Antibody Fv variants against an ASCH domain-containing protein

The target is the ASCH domain-containing protein from Trebonia sp., and the binder is an antibody Fv, with residues numbered sequentially along each chain.

Target sequence: MKALTVRQPWASLIMCGAKDVECRTWMTAYRGPLLIHAGLALDQGALTAHAHLVPGDLPRGVLLGTVTMTACVRDHPSPWAEPGGWHWVLADPVPFTVPVEYRGKLGLWDVPGRSITALATRGPGRT

Starting design, heavy and light chains: VH: EVQLVESGGGLVKPGGSLRLSCAASGFTFSSYGMNWVRQAPGKGLEWVGRINSKSSNYPTDYAAPVKGRFTISRDDSKNTLYLQMNSLKSEDTAVYYCTTGGKIPGSPGPTNYWGQGTLVTVSS VL: QSVLTQPPSVSGAPGQRVTISCTGSSSNSAMGQSIYWYQQLPGTAPKLIIYGNSFRPSGVPDRFSASKSGPSASLAITGLQAEDEADYYCQSVDLSETVELVFGTGTKVTVL

Folding the sequences together gives this model.
């Protein structure tokens, strides 16, 4: 499954459904399931600006869950859309019950299907 | 302070033409795509069209009812958006708003901006 | 063309709860996207009150709430106040050809 590394708090804002557009300087033809990975970096300006939306826990270096990649456009009306780039339109966030430690990569990268199956069976309801 | 101010509305006969302007201030206008949205008296909101930013080389898109009759343009040196309306019909009678989305630096959070609108009346 | 259908009007007494539905047609791909809600006070431009299906911009009171489930979205106003008397629009995006803004048919809220 394809994955994208995103800085906190943006990764958590995507997974809670508040942030429906991710901004990148490059386009993609990829559509379908997308794993959201929270990188190690923290955007301090975003924390200040969005304090009322920030979840109480901001995990880093983890896979948070999935979204659906629905479109890649330049003119999305979302209040999250930044000028001068490509707007990756994200829908239907499905967070994992427990975030999974995983090393991130640049760009659009791959997580093996066996790893995804293991993540899907590891809910806290099994503890 | 972000401001959008429409002007150029008025009374026009069917088949006539009118040009609307939207003056923008308080943000880097050339970086943002801009939309026109209209509202007929007592009716709902209807998207008219959009012009993209300078970085995308200004592509335009139009709603089906206005395609071929309306032209959206912009002059980034004047921070101004335009709507040229030709072959006007009675169903084009509406308040016309300019609007922008996206994150504007210094804004209090996720929001968008609208002008107060300008009334166009198409009547014989 | 995509259509988002809302009730023409709803009413309530001060302090009551009112709800406004927003429903896409069976072929409306816009209901697969985020739903935004606008409040339009008489004689004014629309104001964004909900984004991302359920989130409020800064300064919007928490008596406004929203949700989305499949082809249907809902705005709720609790503790209804006289200043809530306005027109309310849901809005989504149709991405089938280009980025088209799709507004709901609108709902007038009357405070009794």
């Amino acid at each position: 499954m394809k994955a994208l590394t995103v800085r906190q708090p943006w990764a958590s804002l995507i997974m809670c459904g508040a942030k429906d557009v991710e901004c990148r300087t490059w386009m993609t033809a990829y559509r379908g399931p997308l794993l959201i990975h929270a990188g190690l970096a923290l955007d301090q300006g975003a924390l200040t600006a969005h304090a009322h939306l920030v979840p109480g826990d901001l995990p880093r270096g983890v896979l948070l869950g999935t979204v659906t990649m629905t479109a890649c456009v330049r003119d999305h009306p979302s209040p999250w859309a930044e000028p001068g780039g490509w707007h990756w339109v994200l829908a239907d966030p499905v967070p994992f019950t427990v975030p999974v430690e995983y090393r991130g990569k640049l760009g659009l990268w791959d997580v093996p299907g066996r790893s995804i199956t293991a993540l899907a069976t590891r809910g806290p309801g099994r503890t | 302070e972000v401001q959008l101010v429409e002007s150029g509305g008025g009374l026009v006969k069917p088949g006539g033409s009118l040009r609307l302007s939207c003056a923008a201030s308080g943000f880097t206008f050339s970086s943002y795509g801009m939309n026109w949205v209209r509202q007929a008296p007592g009716k709902g909101l209807e998207w008219v069209g959009r012009i993209n930013s300078k970085s995308s080389n200004y592509p335009t898109d139009y709603a089906a009812p206005v395609k071929g009759r309306f032209t959206i343009s912009r002059d980034d040196s004047k921070n101004t958006l335009y709507l040229q309306m030709n072959s006007l019909k009675s169903e084009d009678t509406a308040v016309y708003y300019c609007t922008t989305g996206g994150k504007i630096p210094g804004s209090p959070g996720p929001t968008n901006y609208w002008g107060q609108g300008t009334l166009v009346t198409v009547s014989s | 063309q995509s259509v988002l259908t809302q009730p023409p009007s709803v009413s309530g007494a001060p302090g009551q709860r009112v709800t406004i539905s927003c429903t896409g047609s069976s072929s409306n791909s816009a209901m697969g996207q985020s739903i935004y809600w606008y409040q339009q006070l008489p004689g004014t431009a629309p104001k964004l009150i909900i984004y991302g299906n359920s989130f409020r911009p800064s300064g919007v009171p928490d008596r406004f709430s929203a949700s989305k489930s499949g082809p249907s979205a809902s705005l709720a106003i609790t503790g209804l106040q006289a200043e809530d008397e306005a027109d309310y629009y849901c809005q989504s995006v149709d991405l089938s050809e280009t980025v088209e803004l799709v507004f709901g048919t609108g709902t007038k809220v009357t405070v009794l």

The structures and the effects on binding described here are all computed, and none has been tested by experiment.

What happens if a small hydroxyl side chain gains one methyl group? The first variant carries the light-chain mutation S34T. Ser34 sits in CDR-L1, where it hydrogen-bonds to target Asp20 and rests against it.

Result: predicted binding is essentially unchanged, and the starting design stays the running best. Thr34 keeps both the hydrogen bond and the contact with Asp20. The likely reason is that threonine retains the hydroxyl and adds little bulk.

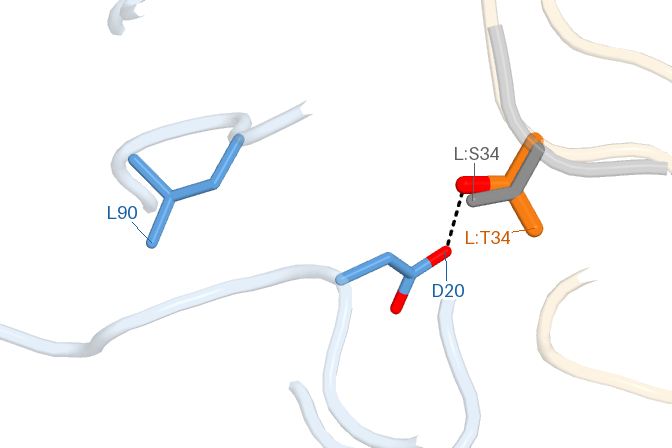
Light-chain S34T beside target Asp20 and Leu90, with the old side chain in grey, the new one in orange and the target residues in blue. In every panel, a dashed line is a polar contact in that particular model; a bond that most other predictions lack is treated as absent in the text.

Can a polar side chain stand in for a large aromatic one? The next variant has the light-chain mutation F55N. Phe55, in CDR-L2, lies against target Cys16, Gly17, Ala18 and Leu53.

Result: the modelled interface deteriorates, and Phe55 stays. Asn55 touches only Ala18. Asparagine is smaller and more polar, so it probably fills this largely nonpolar patch less well.

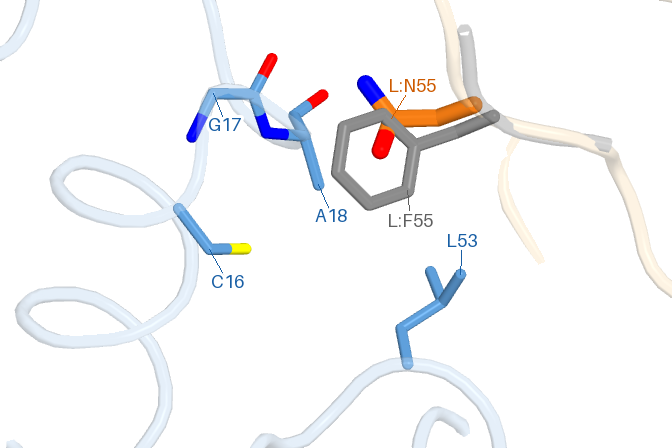
Light-chain F55N, with target Cys16, Gly17, Ala18 and Leu53.

Does a proline at the edge of the interface matter, and can an aromatic ring find something to hold nearby? This variant pairs heavy-chain P110R with light-chain G32F. Pro110, in CDR-H3, packs against target Pro79 and Trp80. Gly32, in CDR-L1, comes only marginally close to target Ala91.

Result: the pair is predicted to be harmless, with no clear change, and neither mutation is kept. Arg110 has no lasting contact with the target, while Phe32 makes no more of Ala91 than glycine did. The contacts do not explain why losing the proline's packing costs so little, and the pairing could hide opposing effects.

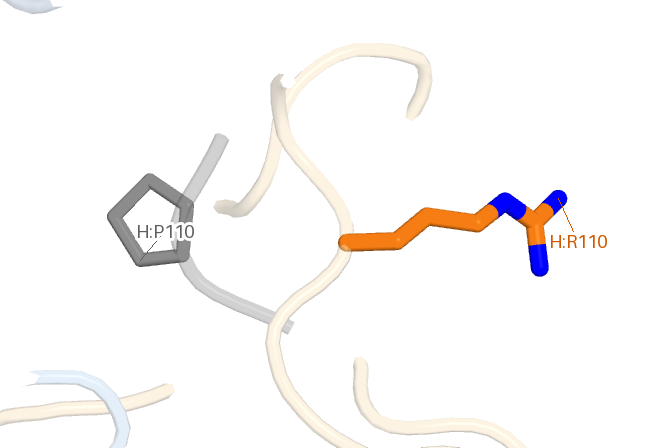
Heavy-chain P110R, with the old binder laid onto the new pose and no target residue close enough to be drawn.

What does a side chain add where the backbone is already doing the work? The variant is heavy-chain G102S. Gly102 lies in CDR-H3, and its backbone hydrogen-bonds to the backbone of target Ser78.

Result: predicted binding stays about the same, so Gly102 remains. Ser102 hydrogen-bonds instead to the backbone of target His76. Heavy Lys103 gains packing on Pro79, while light Tyr51 loses its own contact with that residue. One plausible reading is that these exchanges roughly cancel.

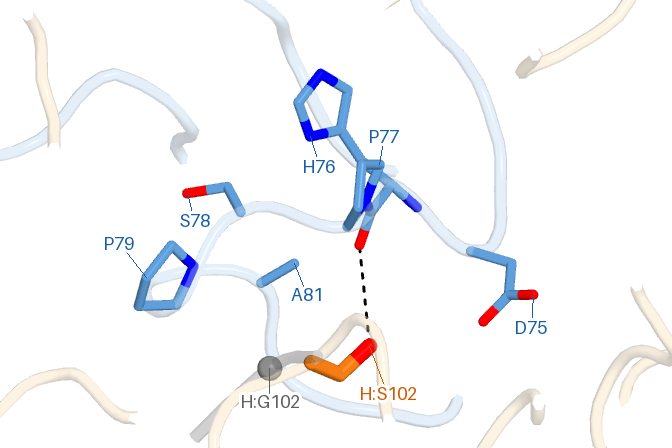
Heavy-chain G102S among target Asp75, His76, Pro77, Ser78, Pro79 and Ala81.

Would a long, charged side chain serve where a compact nonpolar one now sits? The light-chain mutation is V99R. Val99, in CDR-L3, packs against target Val73.

Result: there is a predicted loss, and Val99 is retained. Arg99 still packs on Val73, but light Tyr51 no longer packs on Pro79. A charged group beside a nonpolar valine is probably a poorer match than another nonpolar side chain.

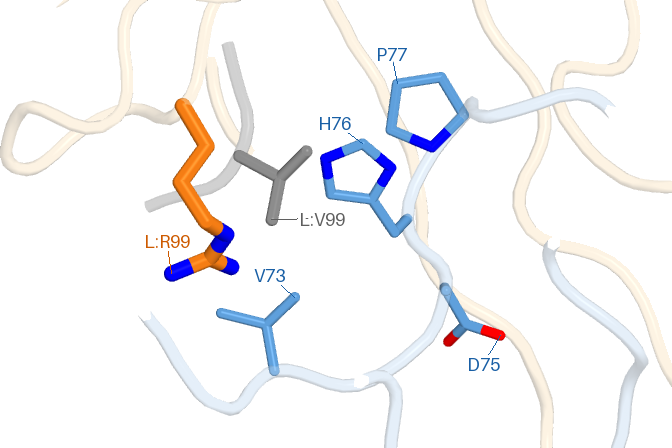
Light-chain V99R, with target Val73, Asp75, His76 and Pro77.

What if one chain gains bulk and charge while the other gives up a hydroxyl? This variant combines heavy-chain S31R with light-chain S34G. Ser31, in CDR-H1, packs on target Pro83. Ser34 makes the hydrogen bond and contact with Asp20 already described.

Result: predicted binding is much weaker, and both serines stay. The model does not settle on a reliable placement for either new residue, so no new contacts can be read from it. Glycine has no side chain with which to replace serine's hydrogen bond, which may contribute, but the two mutations cannot be separated.

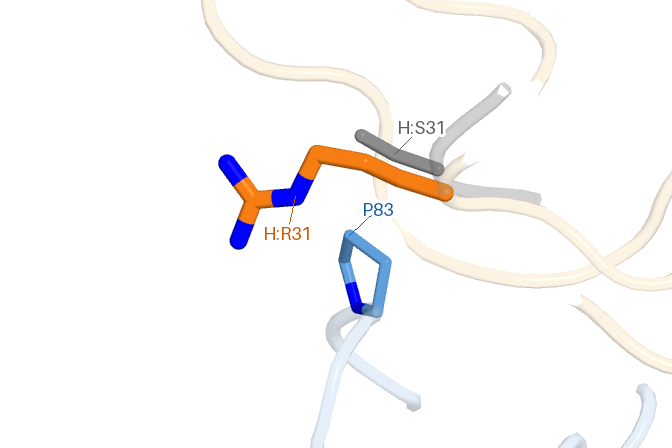
Heavy-chain S31R near target Pro83.

Can the same amide group work from a longer side chain? The variant is heavy-chain N52Q. Asn52, in CDR-H2, both hydrogen-bonds to target Asp75 and packs against it.

Result: the modelled interface improves, and N52Q is carried forward in the new running best. Gln52 keeps the packing on Asp75 but not the hydrogen bond. Its neighbour, heavy Arg50, gains a hydrogen bond to the backbone of Asp75, while light Tyr51 loses packing on Pro79. The extra length may suit this spot, though the contacts only partly account for the gain.

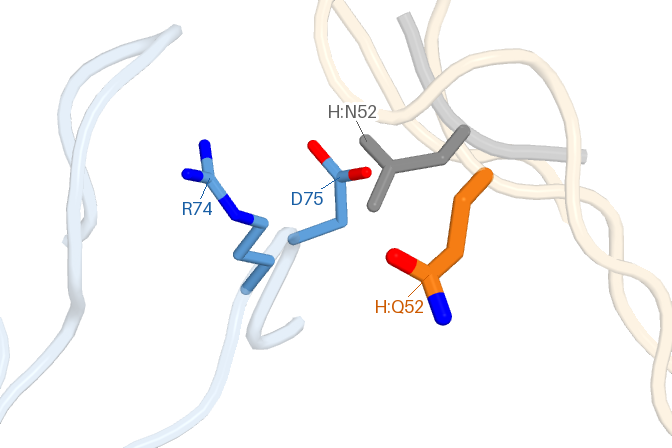
Heavy-chain N52Q beside target Arg74 and Asp75.

How much depends on a tyrosine that faces both an acid and a proline? Here light-chain G32D is joined with light-chain Y36R, both in CDR-L1. Gly32 still just grazes Ala91. Tyr36 hydrogen-bonds to target Asp20 and packs on Pro79.

Result: predicted binding falls sharply, and neither mutation is kept. Asp32 does no more than glycine at Ala91. Arg36 makes only slight contact with Pro77, Ser78 and Pro79, and the hydrogen bond to Asp20 is gone. Losing tyrosine's combination of aromatic ring and hydroxyl is a likely contributor, although the pair leaves the blame shared.

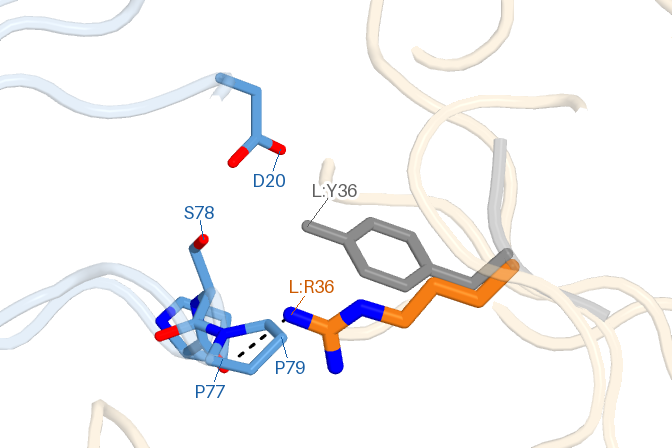
Light-chain Y36R, with target Asp20, Pro77, Ser78 and Pro79.

Could a new aromatic ring on the heavy chain make up for one removed from the light chain? The variant joins heavy-chain G33Y and light-chain Y36L. Gly33, in CDR-H1, lies at the fringe of contact with target Asp75. Tyr36 has the same two roles as before, at Asp20 and Pro79.

Result: this pair is predicted to be very harmful, and the running best stands. Neither Tyr33 nor Leu36 has a dependable modelled position, so their contacts cannot be judged. Leucine lacks a side-chain hydroxyl to hydrogen-bond with Asp20, a possible part of the loss, but the bulk added at heavy position 33 may matter too.

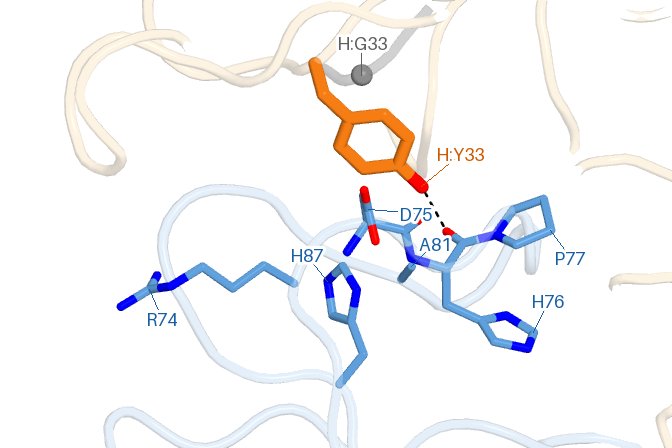
Heavy-chain G33Y, with target Arg74, Asp75, His76, Pro77, Ala81 and His87.

What might a basic side chain find at light position 32? This variant has light-chain G32R together with heavy-chain P108G. Gly32 has its faint contact with Ala91, and Pro108, in CDR-H3, has no lasting contact with the target.

Result: predicted binding is improved, and both mutations are carried forward. Arg32 forms a salt bridge with target Asp92, whereas Gly108 still does not touch the target. Heavy Arg50 loses its hydrogen bond to the backbone of Asp75. The new pairing of opposite charges is a plausible source of the gain, but P108G was not tried alone, so its share is unknown.

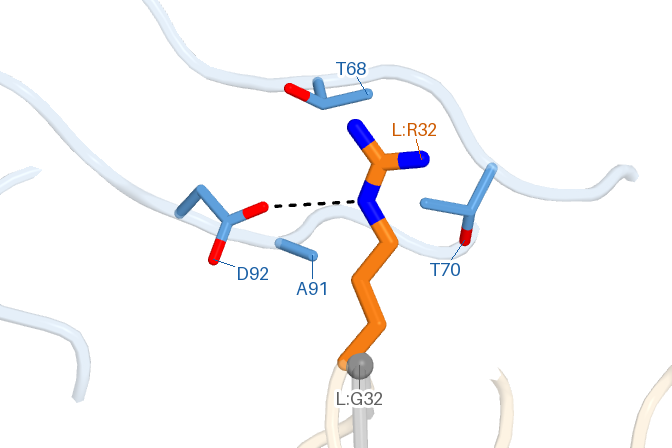
Light-chain G32R, with target Thr68, Thr70, Ala91 and Asp92.

What if the amide at heavy position 52 is shortened again while its neighbourhood gains a hydroxyl? The mutations are heavy-chain G33S and Q52N, the second restoring the original asparagine. Gly33 barely reaches Asp75, while Gln52 packs on it.

Result: the modelled interface deteriorates badly, and Gly33 and Gln52 remain. Both Ser33 and Asn52 pack on Asp75, so the listed contacts do not explain the size of the loss. The result agrees with the earlier preference for glutamine over asparagine, but it cannot be assigned to either mutation.

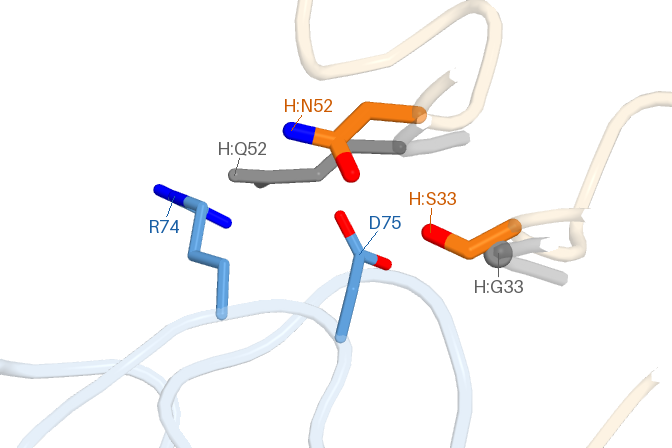
Heavy-chain Q52N and G33S around target Arg74 and Asp75.

Can a slightly larger heavy-chain residue and a new positive charge on the light chain work together? The variant contains heavy-chain G33A and light-chain Q33K. Heavy Gly33 is again near Asp75. Light Gln33, in CDR-L1, hydrogen-bonds to target Thr70.

Result: predicted binding is weaker, and both mutations are dropped. Ala33 packs on Asp75, and Lys33 packs on Val89 but loses the bond to Thr70. There are gains elsewhere: heavy Arg50 hydrogen-bonds to the backbone of Asp75, heavy Gln52 hydrogen-bonds to Asp75, and light Val93 packs on Pro77. The lost Thr70 bond may outweigh them, but this remains uncertain.

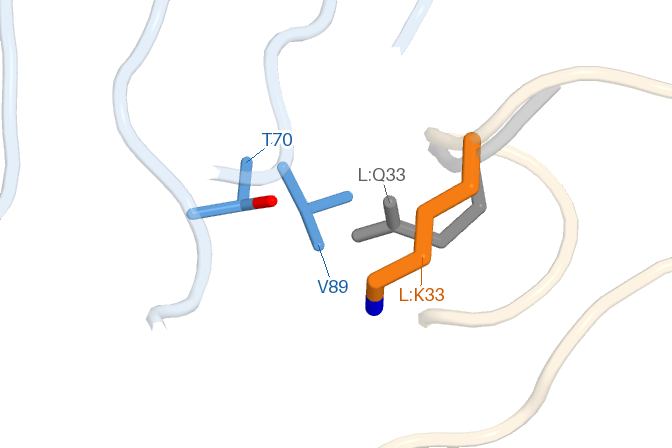
Light-chain Q33K, with target Thr70 and Val89.

Is a smaller aromatic ring enough at light position 36? The only mutation is light-chain Y36H. Tyr36 hydrogen-bonds to Asp20 and packs on Pro79.

Result: a large predicted loss, so Tyr36 stays. His36 still packs on Pro79, but its hydrogen bond to Asp20 disappears. Light Gln33 also loses its bond to Thr70, and light Phe55 its contact with Gly17. With no second mutation to share the blame, this points to a need for tyrosine itself, probably for its ring and hydroxyl together.

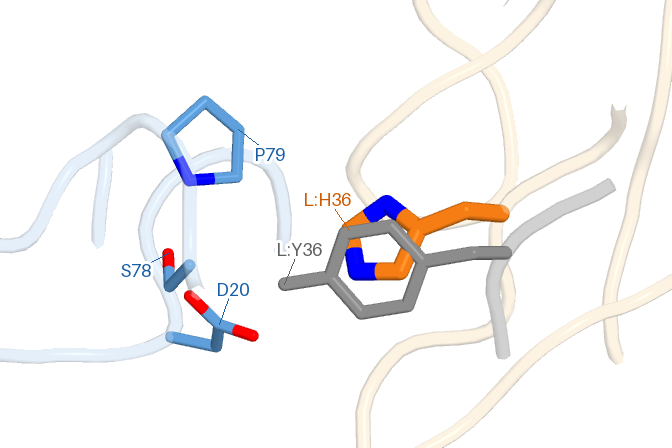
Light-chain Y36H, with target Asp20, Ser78 and Pro79.

What follows when an acid replaces a serine beside a target acid, and a glycine elsewhere becomes leucine? The variant combines heavy-chain S53D with light-chain G52L. Ser53, in CDR-H2, hydrogen-bonds to Asp75 through both its backbone and its side chain. Gly52, in CDR-L2, lightly touches Gly17 and Ala18.

Result: predicted binding is far weaker, and neither mutation is retained. Asp53 loses both bonds and only skims Pro83 and Gly84; Leu52 packs on Ala18 and Asp20. Heavy Ser56 loses its bond to Asp75, and heavy Gly102 its backbone bond to Ser78. Heavy Lys103 trades packing on Glu82 for packing and a backbone bond at Pro79, and light Val93 gains Pro77. Repulsion between Asp53 and Asp75 is a likely contributor, but the leucine's effect is not isolated.

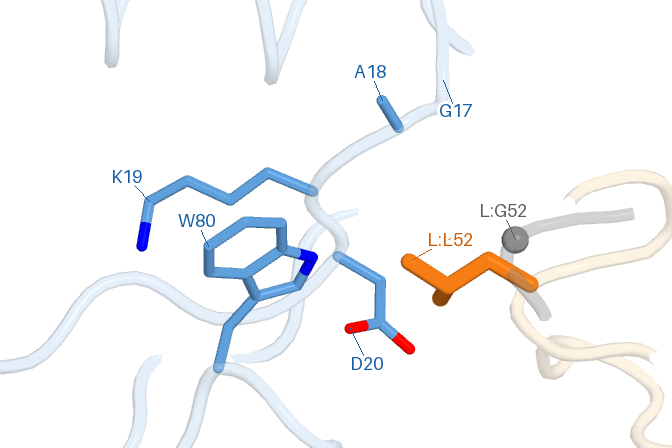
Light-chain G52L, with target Gly17, Ala18, Lys19, Asp20 and Trp80.

Does more aromatic surface help beside a histidine and a proline? The variant is light-chain V93F. Val93, in CDR-L3, makes only light contact with target His76 and Pro77.

Result: predicted binding is stronger, and V93F joins the running best. Phe93 packs on both His76 and Pro77, and heavy Arg50 regains its hydrogen bond to the backbone of Asp75. The larger aromatic side chain probably covers this patch better than valine.

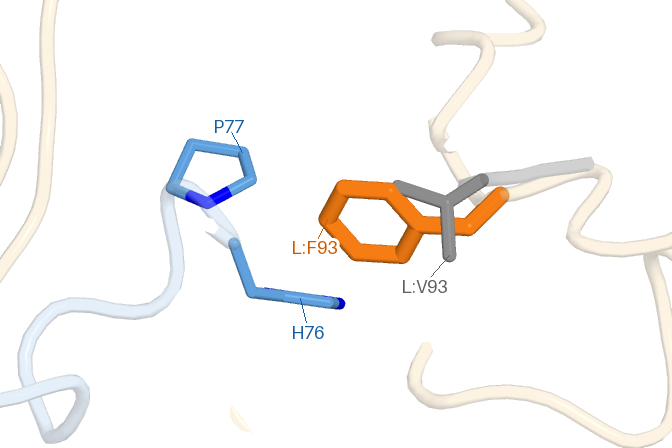
Light-chain V93F against target His76 and Pro77.

Would an acid be tolerated where a serine meets Asp20? The variant is light-chain S34E. Ser34 both hydrogen-bonds to Asp20 and packs on it.

Result: the mutation is predicted to be harmful, and Ser34 stays. Glu34 still packs on Asp20, but the hydrogen bond is lost and two negative charges now lie close together. Light Tyr51 also loses packing on Pro79. Charge repulsion is the likely reason.

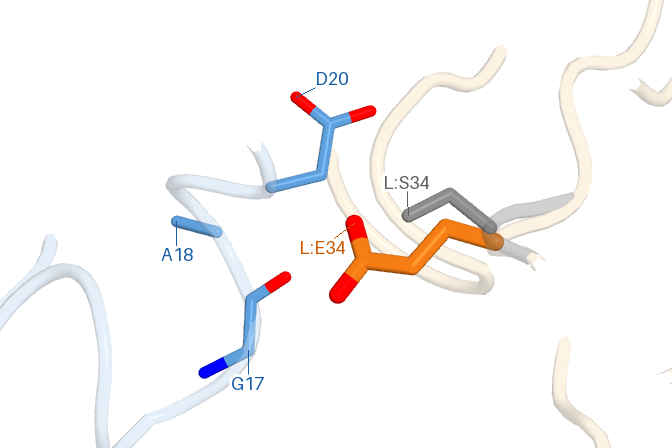
Light-chain S34E, with target Gly17, Ala18 and Asp20.

The overall best is therefore the running best after V93F. It carries heavy-chain N52Q and P108G with light-chain G32R and V93F, and its predicted binding is far stronger than that of the starting design.

Final design, heavy and light chains: VH: EVQLVESGGGLVKPGGSLRLSCAASGFTFSSYGMNWVRQAPGKGLEWVGRIQSKSSNYPTDYAAPVKGRFTISRDDSKNTLYLQMNSLKSEDTAVYYCTTGGKIPGSGGPTNYWGQGTLVTVSS VL: QSVLTQPPSVSGAPGQRVTISCTGSSSNSAMRQSIYWYQQLPGTAPKLIIYGNSFRPSGVPDRFSASKSGPSASLAITGLQAEDEADYYCQSFDLSETVELVFGTGTKVTVL

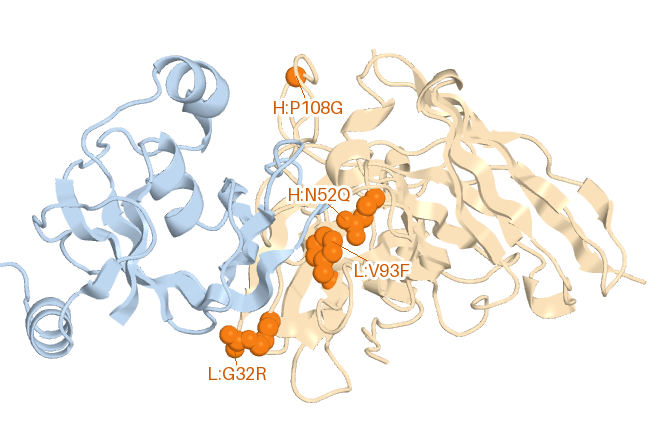
The whole final complex, with the target in pale blue, the binder in pale orange and the side chains that differ from the start as orange spheres.

What does this target want from a binder? On the heavy chain, the predictions favour a cluster around Asp75: Arg50, a glutamine at position 52, and the small, hydrogen-bonding Ser53 and Ser56. An acid at position 53 is best avoided, though it was tried only alongside another mutation. Glycine at position 33 also looks prudent, since tyrosine, serine and alanine all appeared in weaker variants, each time with a second mutation. In CDR-H3, position 102 tolerates serine.

On the light chain, Tyr36 is the clearest requirement: arginine, leucine and histidine all accompany large predicted losses, and histidine does so alone. Position 34 favours a small hydroxyl side chain, serine or threonine, and disfavours glutamate beside Asp20. Position 32 may reward arginine, which can pair with Asp92, although that gain came together with P108G. Phe55 suits its nonpolar pocket better than asparagine, Val99 is preferred to arginine, and an aromatic phenylalanine at position 93 suits His76 and Pro77. Overall, the predictions favour basic or neutral hydrogen-bonding groups near the target's acids and nonpolar side chains over its nonpolar patches, and they warn against placing acids beside Asp20 or Asp75.